# Designing a minibinder for a Lokiarchaeota phosphohexomutase domain

The target is an alpha-D-phosphohexomutase alpha/beta/alpha domain-containing protein from Candidatus Lokiarchaeota archaeon.

Target sequence: MFPYFNKTRDGIFAAVKIIEILVKSGKKISDLVAQLPRYFSRRERVRIKNKNISLIIELVKKELINEGENVEQIDQDLRFGKGKEWFVLIHPSNTEPIIRVISEAKRESLARVHCEVTTKLIKLIIKGM

Starting binder sequence: MRMIKLQLKLAAKDPKNKKLGVDGIKEALKSEGLEFSDEVVKELVDMVLKDPNVSKADVLKMAAKVDNDPKAQRFADDFADVVLKWRDKQ

Here is the predicted structure of the unmutated complex.
């Protein structure tokens, strides 16, 4: 039993709760899955074109802050978002000369827009380096 | 209203990004429980990008003709403020 963990604990607790609801209500698993909040994900990759990753991340962070975002940084990863509505993760690859942009949001189009805008910002910064 | 300044900056630098700007404004409207047609949102973006003299009153007039909902009026006010800040930085 996993009593405490971020996503995994919530997943196990949710699974137990779903089983309880099924027993009490006679609903199918598909009905209960539809009751869970749905988040959408969009992913893009940006090639670094032999540019310095640390400098790219520094410049991207400065620009996002200048545009009013609350940017968290862990190592070279940048994360920003708005509560439970959406977030964006900028994650340089350890194995490929790319930066991954990952967006999650409550609506598919919101995840797409934020991923595309962030990707285009990174490309613009790389181009001007 | 988050990200709208960046969307306008990208659209101003490359016309191919205008659709992304339109989509972004539609999402900001949906976050407030509002939905304008693609044509209205496109006209708002066009007005902002093409007319350096667009005023806050111009934006508010256009929004008021489309929807007189207080939420729509407040969104239009916030959007106009974003437009003015973006334009002053060009």
């Amino acid at each position: 039993m996993f009593p405490y963990f971020n996503k995994t604990r919530d997943g196990i607790f949710a699974a137990v709760k779903i089983i309880e609801i099924l027993v009490k209500s006679g609903k199918k698993i598909s009905d209960l899955v539809a009751q869970l909040p749905r988040y959408f994900s969009r992913r893009e990759r940006v090639r670094i074109k032999n540019k310095n990753i640390s400098l790219i991340i520094e410049l991207v962070k400065k620009e996002l802050i200048n545009e009013g975002e609350n940017v968290e940084q862990i190592d070279q990863d940048l994360r920003f978002g708005k509560g439970k509505e959406w977030f964006v993760l900028i994650h340089p690859s350890n194995t490929e000369p790319i930066i991954r942009v990952i967006s999650e949001a409550k609506r598919e189009s919101l995840a797409r827009v934020h991923c595309e805008v962030t990707t285009k910002l990174i490309k613009l910064i790389i181009k001007g380096m | 209203m988050r990200m709208i300044k960046l969307q306008l900056k990208l659209a101003a630098k490359d016309p191919k990004n205008k659709k992304l700007g339109v989509d972004g404004i539609k999402e900001a409207l949906k976050s407030e429980g509002l939905e304008f047609s693609d044509e209205v949102v496109k006209e708002l973006v066009d007005m902002v990008l093409k007319d350096p003299n667009v005023s806050k009153a111009d934006v508010l007039k256009m929004a008021a003709k489309v929807d007189n909902d207080p939420k729509a009026q407040r969104f239009a006010d916030d959007f106009a403020d974003v437009v003015l800040k973006w334009r002053d930085k060009q």

All structures and outcomes here are computed predictions, untested by experiment.

## 1. Met3Glu/Lys9Val/Leu10Ile

Q: Binder Met3 rests against target Phe80, Trp86, His114 and Val117, while Lys9 pairs with target Glu63 and Leu10 touches target Val117 and Lys120. What does Met3Glu/Lys9Val/Leu10Ile do?

A: It ranks far worse, so the starting design remains the template. No reliable complex is predicted. Placing a charge among aromatic rings and removing a salt bridge could both hurt, but the mutations cannot be judged separately.

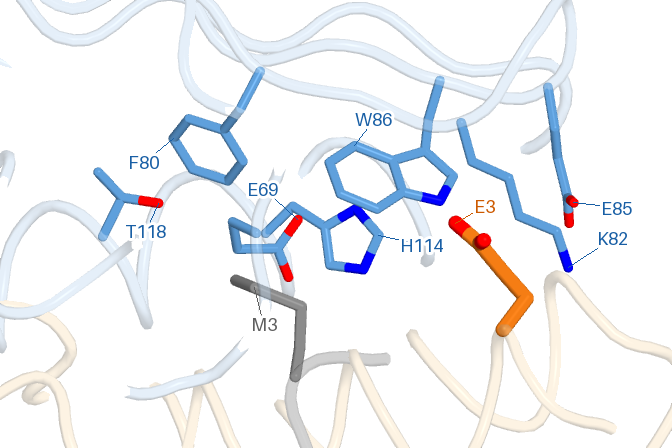
Met3Glu overlaid on the template's pose near target Phe80, Trp86 and His114, with the old side chain gray, the new one orange and target residues blue. These views use one predicted model apiece and draw its polar contacts as dashes; the description keeps to bonds found in a majority of the models.

## 2. Lys5Gly

Q: Lys5, in the binder's first helix, leans on target Glu67. How does Lys5Gly fare?

A: Computed binding goes up, and this variant becomes the template. Gly5 only grazes Glu67, but the backbone of binder Leu6 gains a hydrogen bond to it. Removing the side chain may let Glu67 approach the helix backbone.

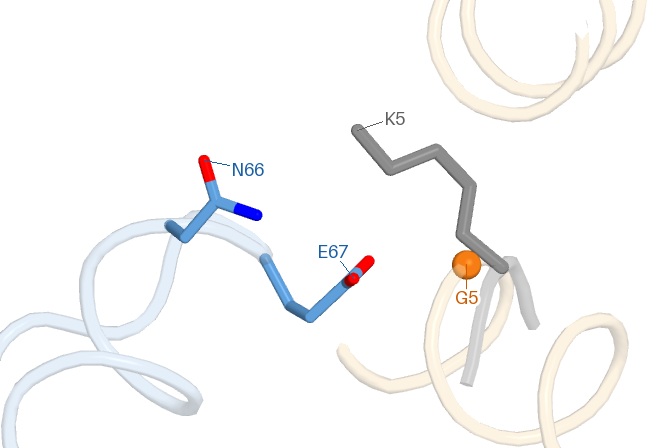
Lys5Gly beside target Asn66 and Glu67.

## 3. Arg2Pro

Q: Binder loop residue Arg2 forms a salt bridge with target Glu69, hydrogen-bonds to the Gly81 backbone and lies against Trp86. What follows from Arg2Pro?

A: The variant is expected to be a much weaker binder and is dropped. Pro2 touches only target Gly68 and Glu69, and binder Leu6 loses its hydrogen bond. Proline lacks arginine's reach, charge and hydrogen-bond donors, which probably explains the decline.

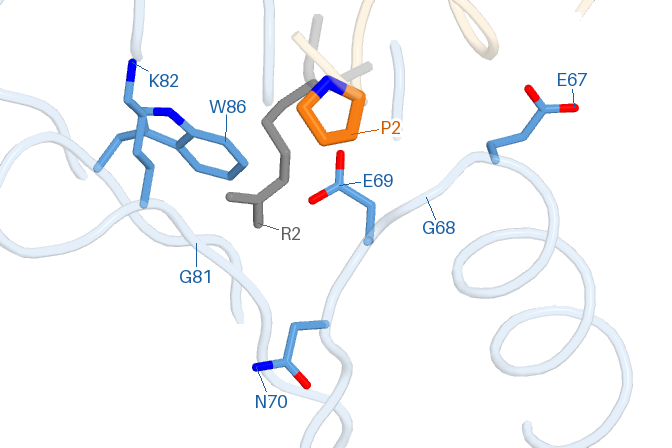
Arg2Pro with target Gly68, Glu69, Gly81 and Trp86.

## 4. Met3Phe

Q: Binder Met3 nestles among target Phe80, Trp86, His114 and Val117, its backbone hydrogen-bonded to Glu69. How does Met3Phe compare?

A: It ranks worse, and Met3 stays. Phe3 touches target Glu69, Phe80, His114 and Val117, but loses Trp86 and the hydrogen bond. A rigid ring seems to fit this pocket less well than flexible methionine.

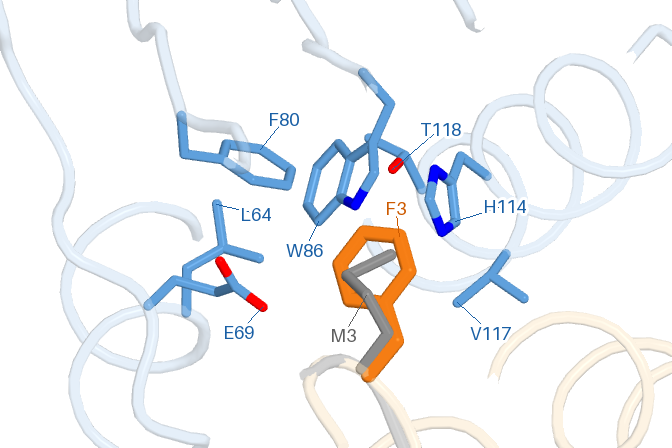
Met3Phe among target Phe80, Trp86, His114 and Val117.

## 5. Leu20Trp

Q: Leu20, in the binder's second helix, meets target Val113, Glu116, Val117 and Lys120. What happens with Leu20Trp?

A: Computed binding falls sharply, leaving the template unchanged. The binder has no dependable predicted placement. Tryptophan is probably too bulky for a spot where two helices meet closely.

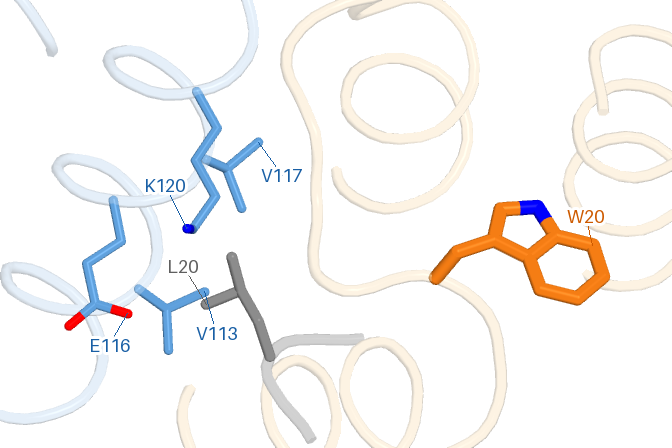
Leu20Trp overlaid on the template's pose by target Val113, Glu116, Val117 and Lys120.

## 6. Met3Asn

Q: What if Met3Asn replaces the binder methionine lying against target Phe80, Trp86, His114 and Val117?

A: The variant ranks far worse and is set aside. Its docking is uncertain, so no new contacts can be described. Asparagine is short and polar, whereas the Met3 variants together suggest that this pocket prefers a flexible, nonpolar chain.

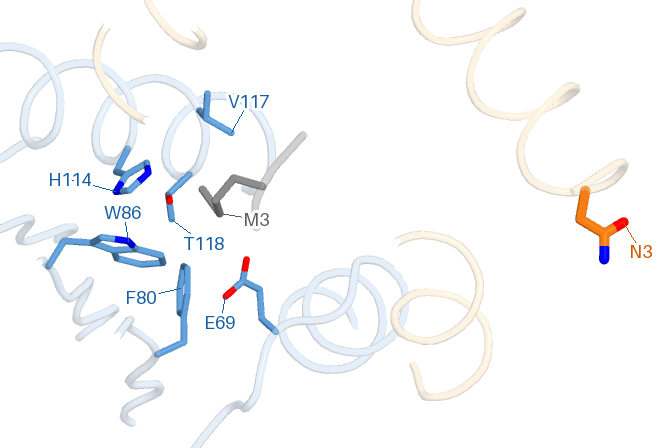
Met3Asn overlaid on the template's pose near target Phe80, Trp86 and His114.

## 7. Asp23Ser

Q: Asp23, on the binder's second helix, forms a salt bridge with target Arg112. What is the effect of Asp23Ser?

A: A much weaker binder is predicted, so Asp23 is kept. Ser23 just brushes target Val113. Binder Lys30 gains contact with target Arg107, while binder Leu6 parts from target Glu67. The lost charge pair likely matters, and the distant changes suggest that it helps position the whole binder.

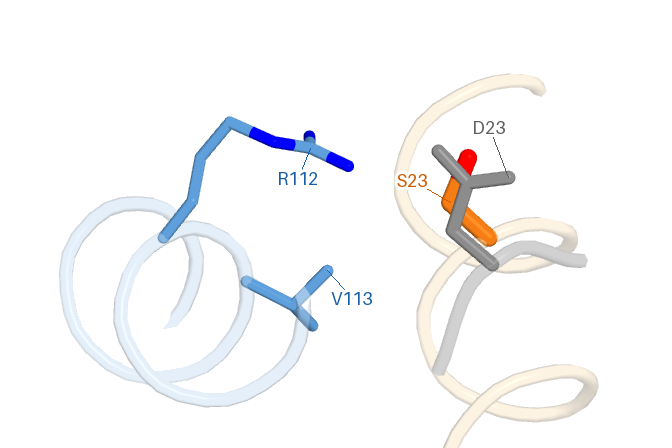
Asp23Ser beside target Arg112 and Val113.

## 8. Glu27Tyr

Q: Binder Glu27 holds target Arg107 through a salt bridge and a backbone hydrogen bond, hydrogen-bonds to Ser109 and touches Leu110. How does Glu27Tyr do?

A: It ranks far below the template and is discarded. No convincing bound arrangement emerges. Tyrosine is large and neutral, so it presumably cannot replace a carboxylate that serves both arginine and serine.

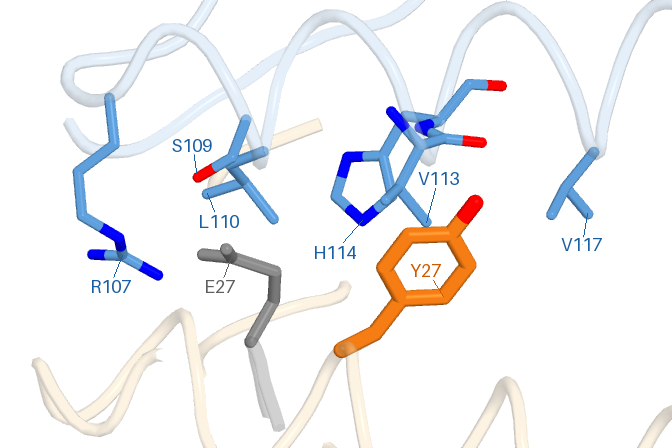
Glu27Tyr overlaid on the template's pose near target Arg107, Ser109 and Leu110.

## 9. Leu6Ile

Q: Leu6, in the binder's first helix, contacts target Val117, Leu121 and Glu67, with a backbone hydrogen bond to the last. What does Leu6Ile bring?

A: The variant is expected to be a stronger binder and becomes the template. Ile6 touches the same residues without that hydrogen bond, so the contacts do not explain the gain. Its branching may simply fit better at the same size.

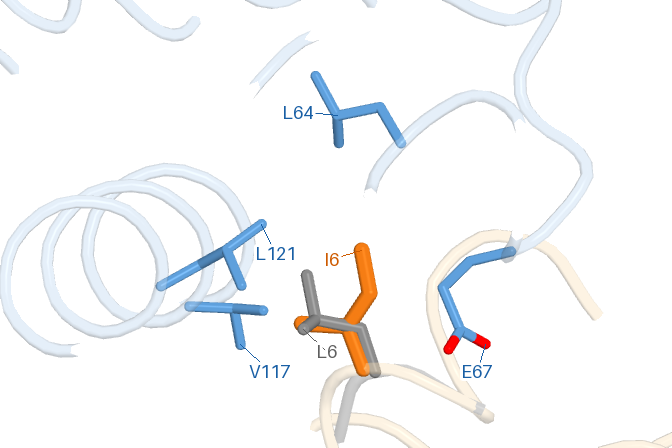
Leu6Ile with target Glu67, Val117 and Leu121.

## 10. Glu27Ser/Ser31Gln/Lys89His

Q: Binder Glu27 engages target Arg107, Ser109 and Leu110, and Ser31 hydrogen-bonds to target Glu85 and Arg107. Lys89, in the binder's fifth helix, bonds to target Glu67 and the Asn66 backbone. How does Glu27Ser/Ser31Gln/Lys89His rank?

A: Far worse, and the template stands. The complex cannot be modelled with confidence. Giving up salt bridges at both ends of the interface is a plausible cause, consistent with Glu27Tyr, though no single mutation can be blamed.

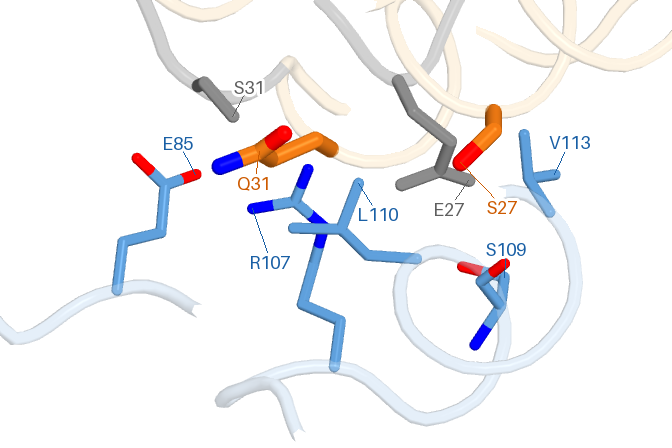
Glu27Ser/Ser31Gln overlaid on the template's pose by target Glu85, Arg107 and Ser109.

## 11. Gln7Met/Gly21Ala/Ser31Asp

Q: Binder Gln7 touches target Val117, Gly21 has no lasting target contact, and Ser31 hydrogen-bonds to target Glu85 and Arg107. What comes of Gln7Met/Gly21Ala/Ser31Asp?

A: Computed binding rises greatly, and the new template carries all three mutations. Met7 keeps the Val117 contact, Ala21 stays off the interface, and Asp31 forms a salt bridge with Arg107. Binder Leu10 shifts from target Val117 to Leu124, Lys30 reaches target Arg107, and Met3 loses target Trp86 and its bond to Glu69. A nonpolar partner for valine, a steadier helix and a new charge pair could each help, but their shares are unknown.

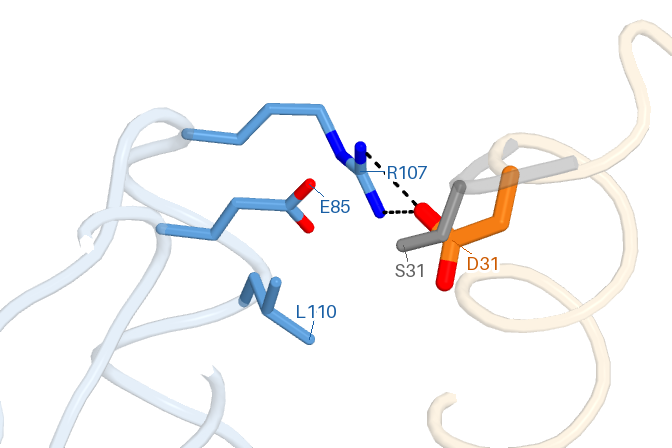
Ser31Asp with target Glu85, Arg107 and Leu110.

## 12. Ile6Phe

Q: Binder Ile6 sits against target Glu67, Val117 and Leu121. Where does Ile6Phe leave the design?

A: It ranks worse, so Ile6 remains. Phe6 also reaches target Leu124, but binder Met3 trades target Phe80 and His114 for Leu64 and Glu67, and Arg2 trades target Trp86 for Gly68. The larger ring appears to push the binder's N-terminal loop out of its pocket.

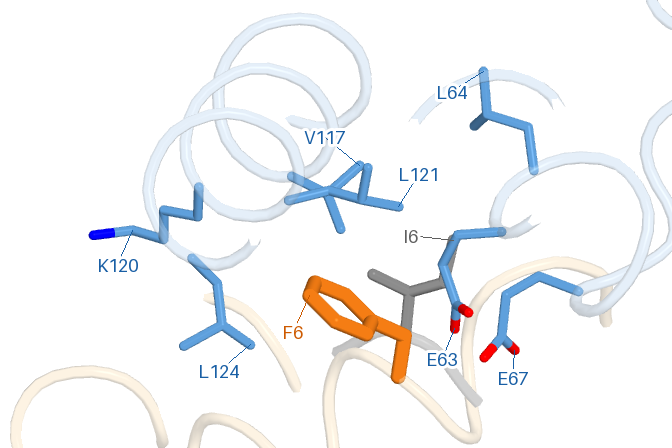
Ile6Phe near target Glu67, Val117, Leu121 and Leu124.

## 13. Ile4His

Q: Ile4, in the binder's first helix, only skims target Glu67. What results from Ile4His?

A: Computed binding drops steeply, and the mutation is not kept. His4 makes no persistent target contact. Binder Arg2 moves from target Trp86 to Gly68, and Leu10 from target Leu124 to Val117. These shifts hardly explain so large a loss; isoleucine may support the binder's own fold.

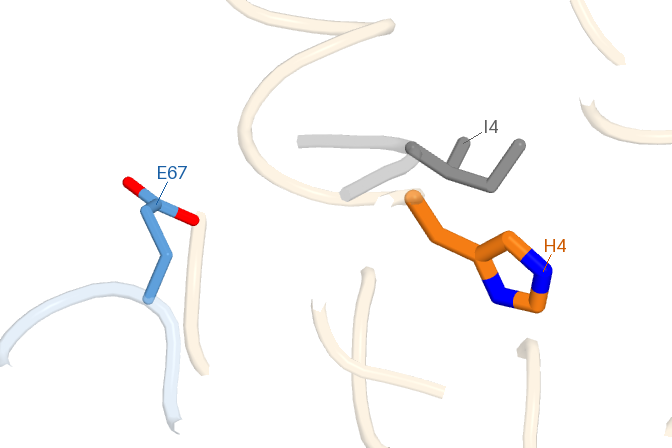
Ile4His near target Glu67.

## 14. Glu35Asp

Q: Glu35 lies in a binder loop with no stable target contact. What does Glu35Asp change?

A: The ranking is about level, and the template keeps Glu35. Asp35 also stays clear of the target. Retaining the charge at a position outside the interface probably disturbs little.

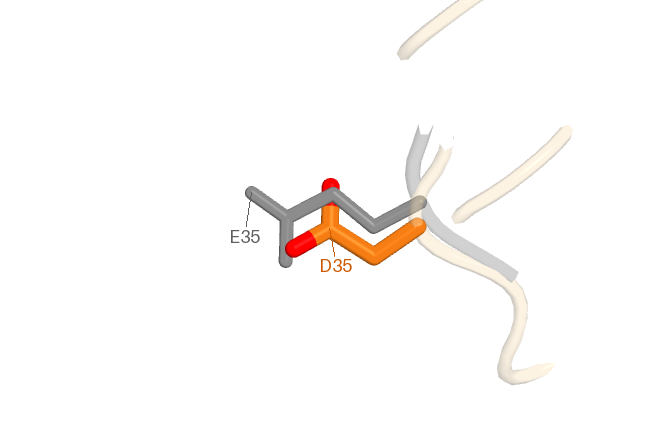
Glu35Asp, with no target residue close enough to be drawn.

## 15. Arg2Glu/Gly5Arg/Leu20Glu

Q: Binder Arg2 engages target Glu69, Gly81 and Trp86, and the Gly5 backbone hydrogen-bonds to target Glu67. Leu20 covers target Val113, Glu116, Val117 and Lys120. How does Arg2Glu/Gly5Arg/Leu20Glu turn out?

A: It is expected to be a far weaker binder and is not adopted. No trustworthy binding geometry is found. Glu2 could repel Glu69, Arg5 could crowd Glu67, and Glu20 would put charge against valines, but these effects are not separated.

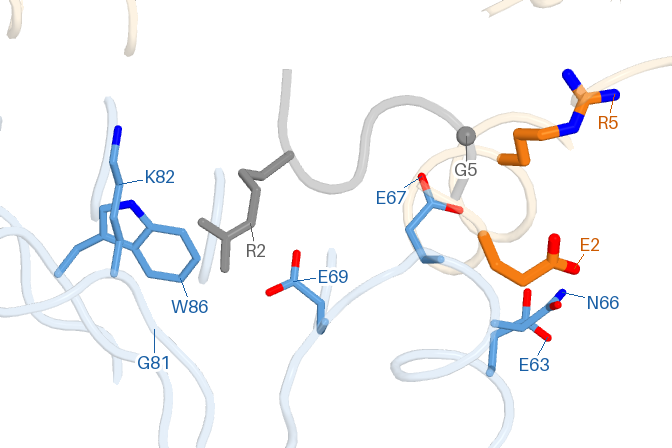
Arg2Glu/Gly5Arg overlaid on the template's pose near target Glu67, Glu69 and Trp86.

## 16. Leu10Phe

Q: Leu10, in the binder's first helix, touches target Lys120 and Leu124. What is the outcome of Leu10Phe?

A: The variant ranks much worse, so Leu10 stays. Phe10 adds target Val117 and Leu121, and binder Met7 reaches target Val113, but Ile6 loses target Leu121. The ring may displace a well-fitted neighbor, so broader contact need not mean better packing.

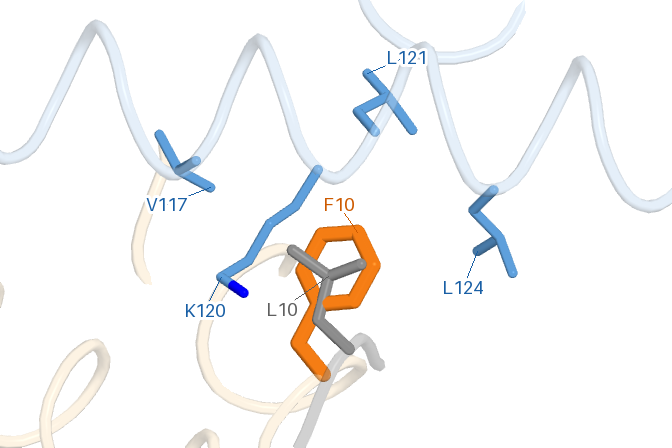
Leu10Phe with target Val117, Lys120, Leu121 and Leu124.

## What this target wants from a binder

The best design is variant 11, which carries Lys5Gly/Leu6Ile/Gln7Met/Gly21Ala/Ser31Asp and ranks far better than the start.

Final binder sequence: MRMIGIMLKLAAKDPKNKKLAVDGIKEALKDEGLEFSDEVVKELVDMVLKDPNVSKADVLKMAAKVDNDPKAQRFADDFADVVLKWRDKQ

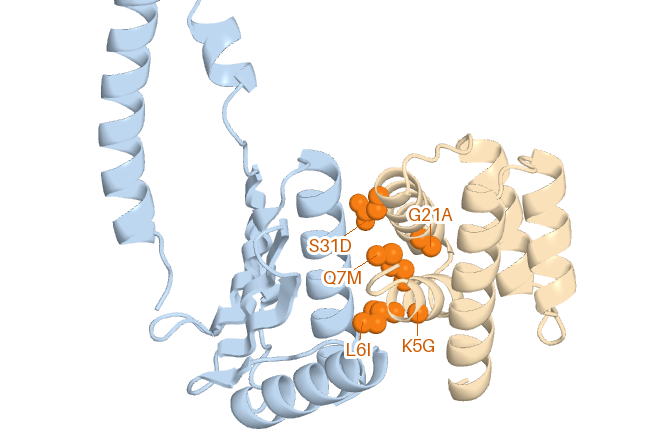
The final complex, with the target pale blue, the binder pale orange and side chains that differ from the start as orange spheres.

The predictions favor medium-sized nonpolar side chains along the target helix running from Val113 to Leu124. The binder supplies Ile6, Met7, Leu10 and Leu20 there, with flexible Met3 reaching target Phe80 and His114.

Around this core, they favor complementary charges: binder Arg2 for target Glu69, Asp23 for target Arg112, and Glu27 for target Arg107. Binder Asp31, Lys9 and Lys89 pair with target Arg107, Glu63 and Glu67 respectively, though none is tested alone. Glycine suits binder position 5, and Ile4 is worth keeping despite its slight contact.

The predictions argue against aromatic rings at binder positions 3, 6, 10 and 20, polar side chains at position 3, and removing the charges at positions 2, 23 and 27.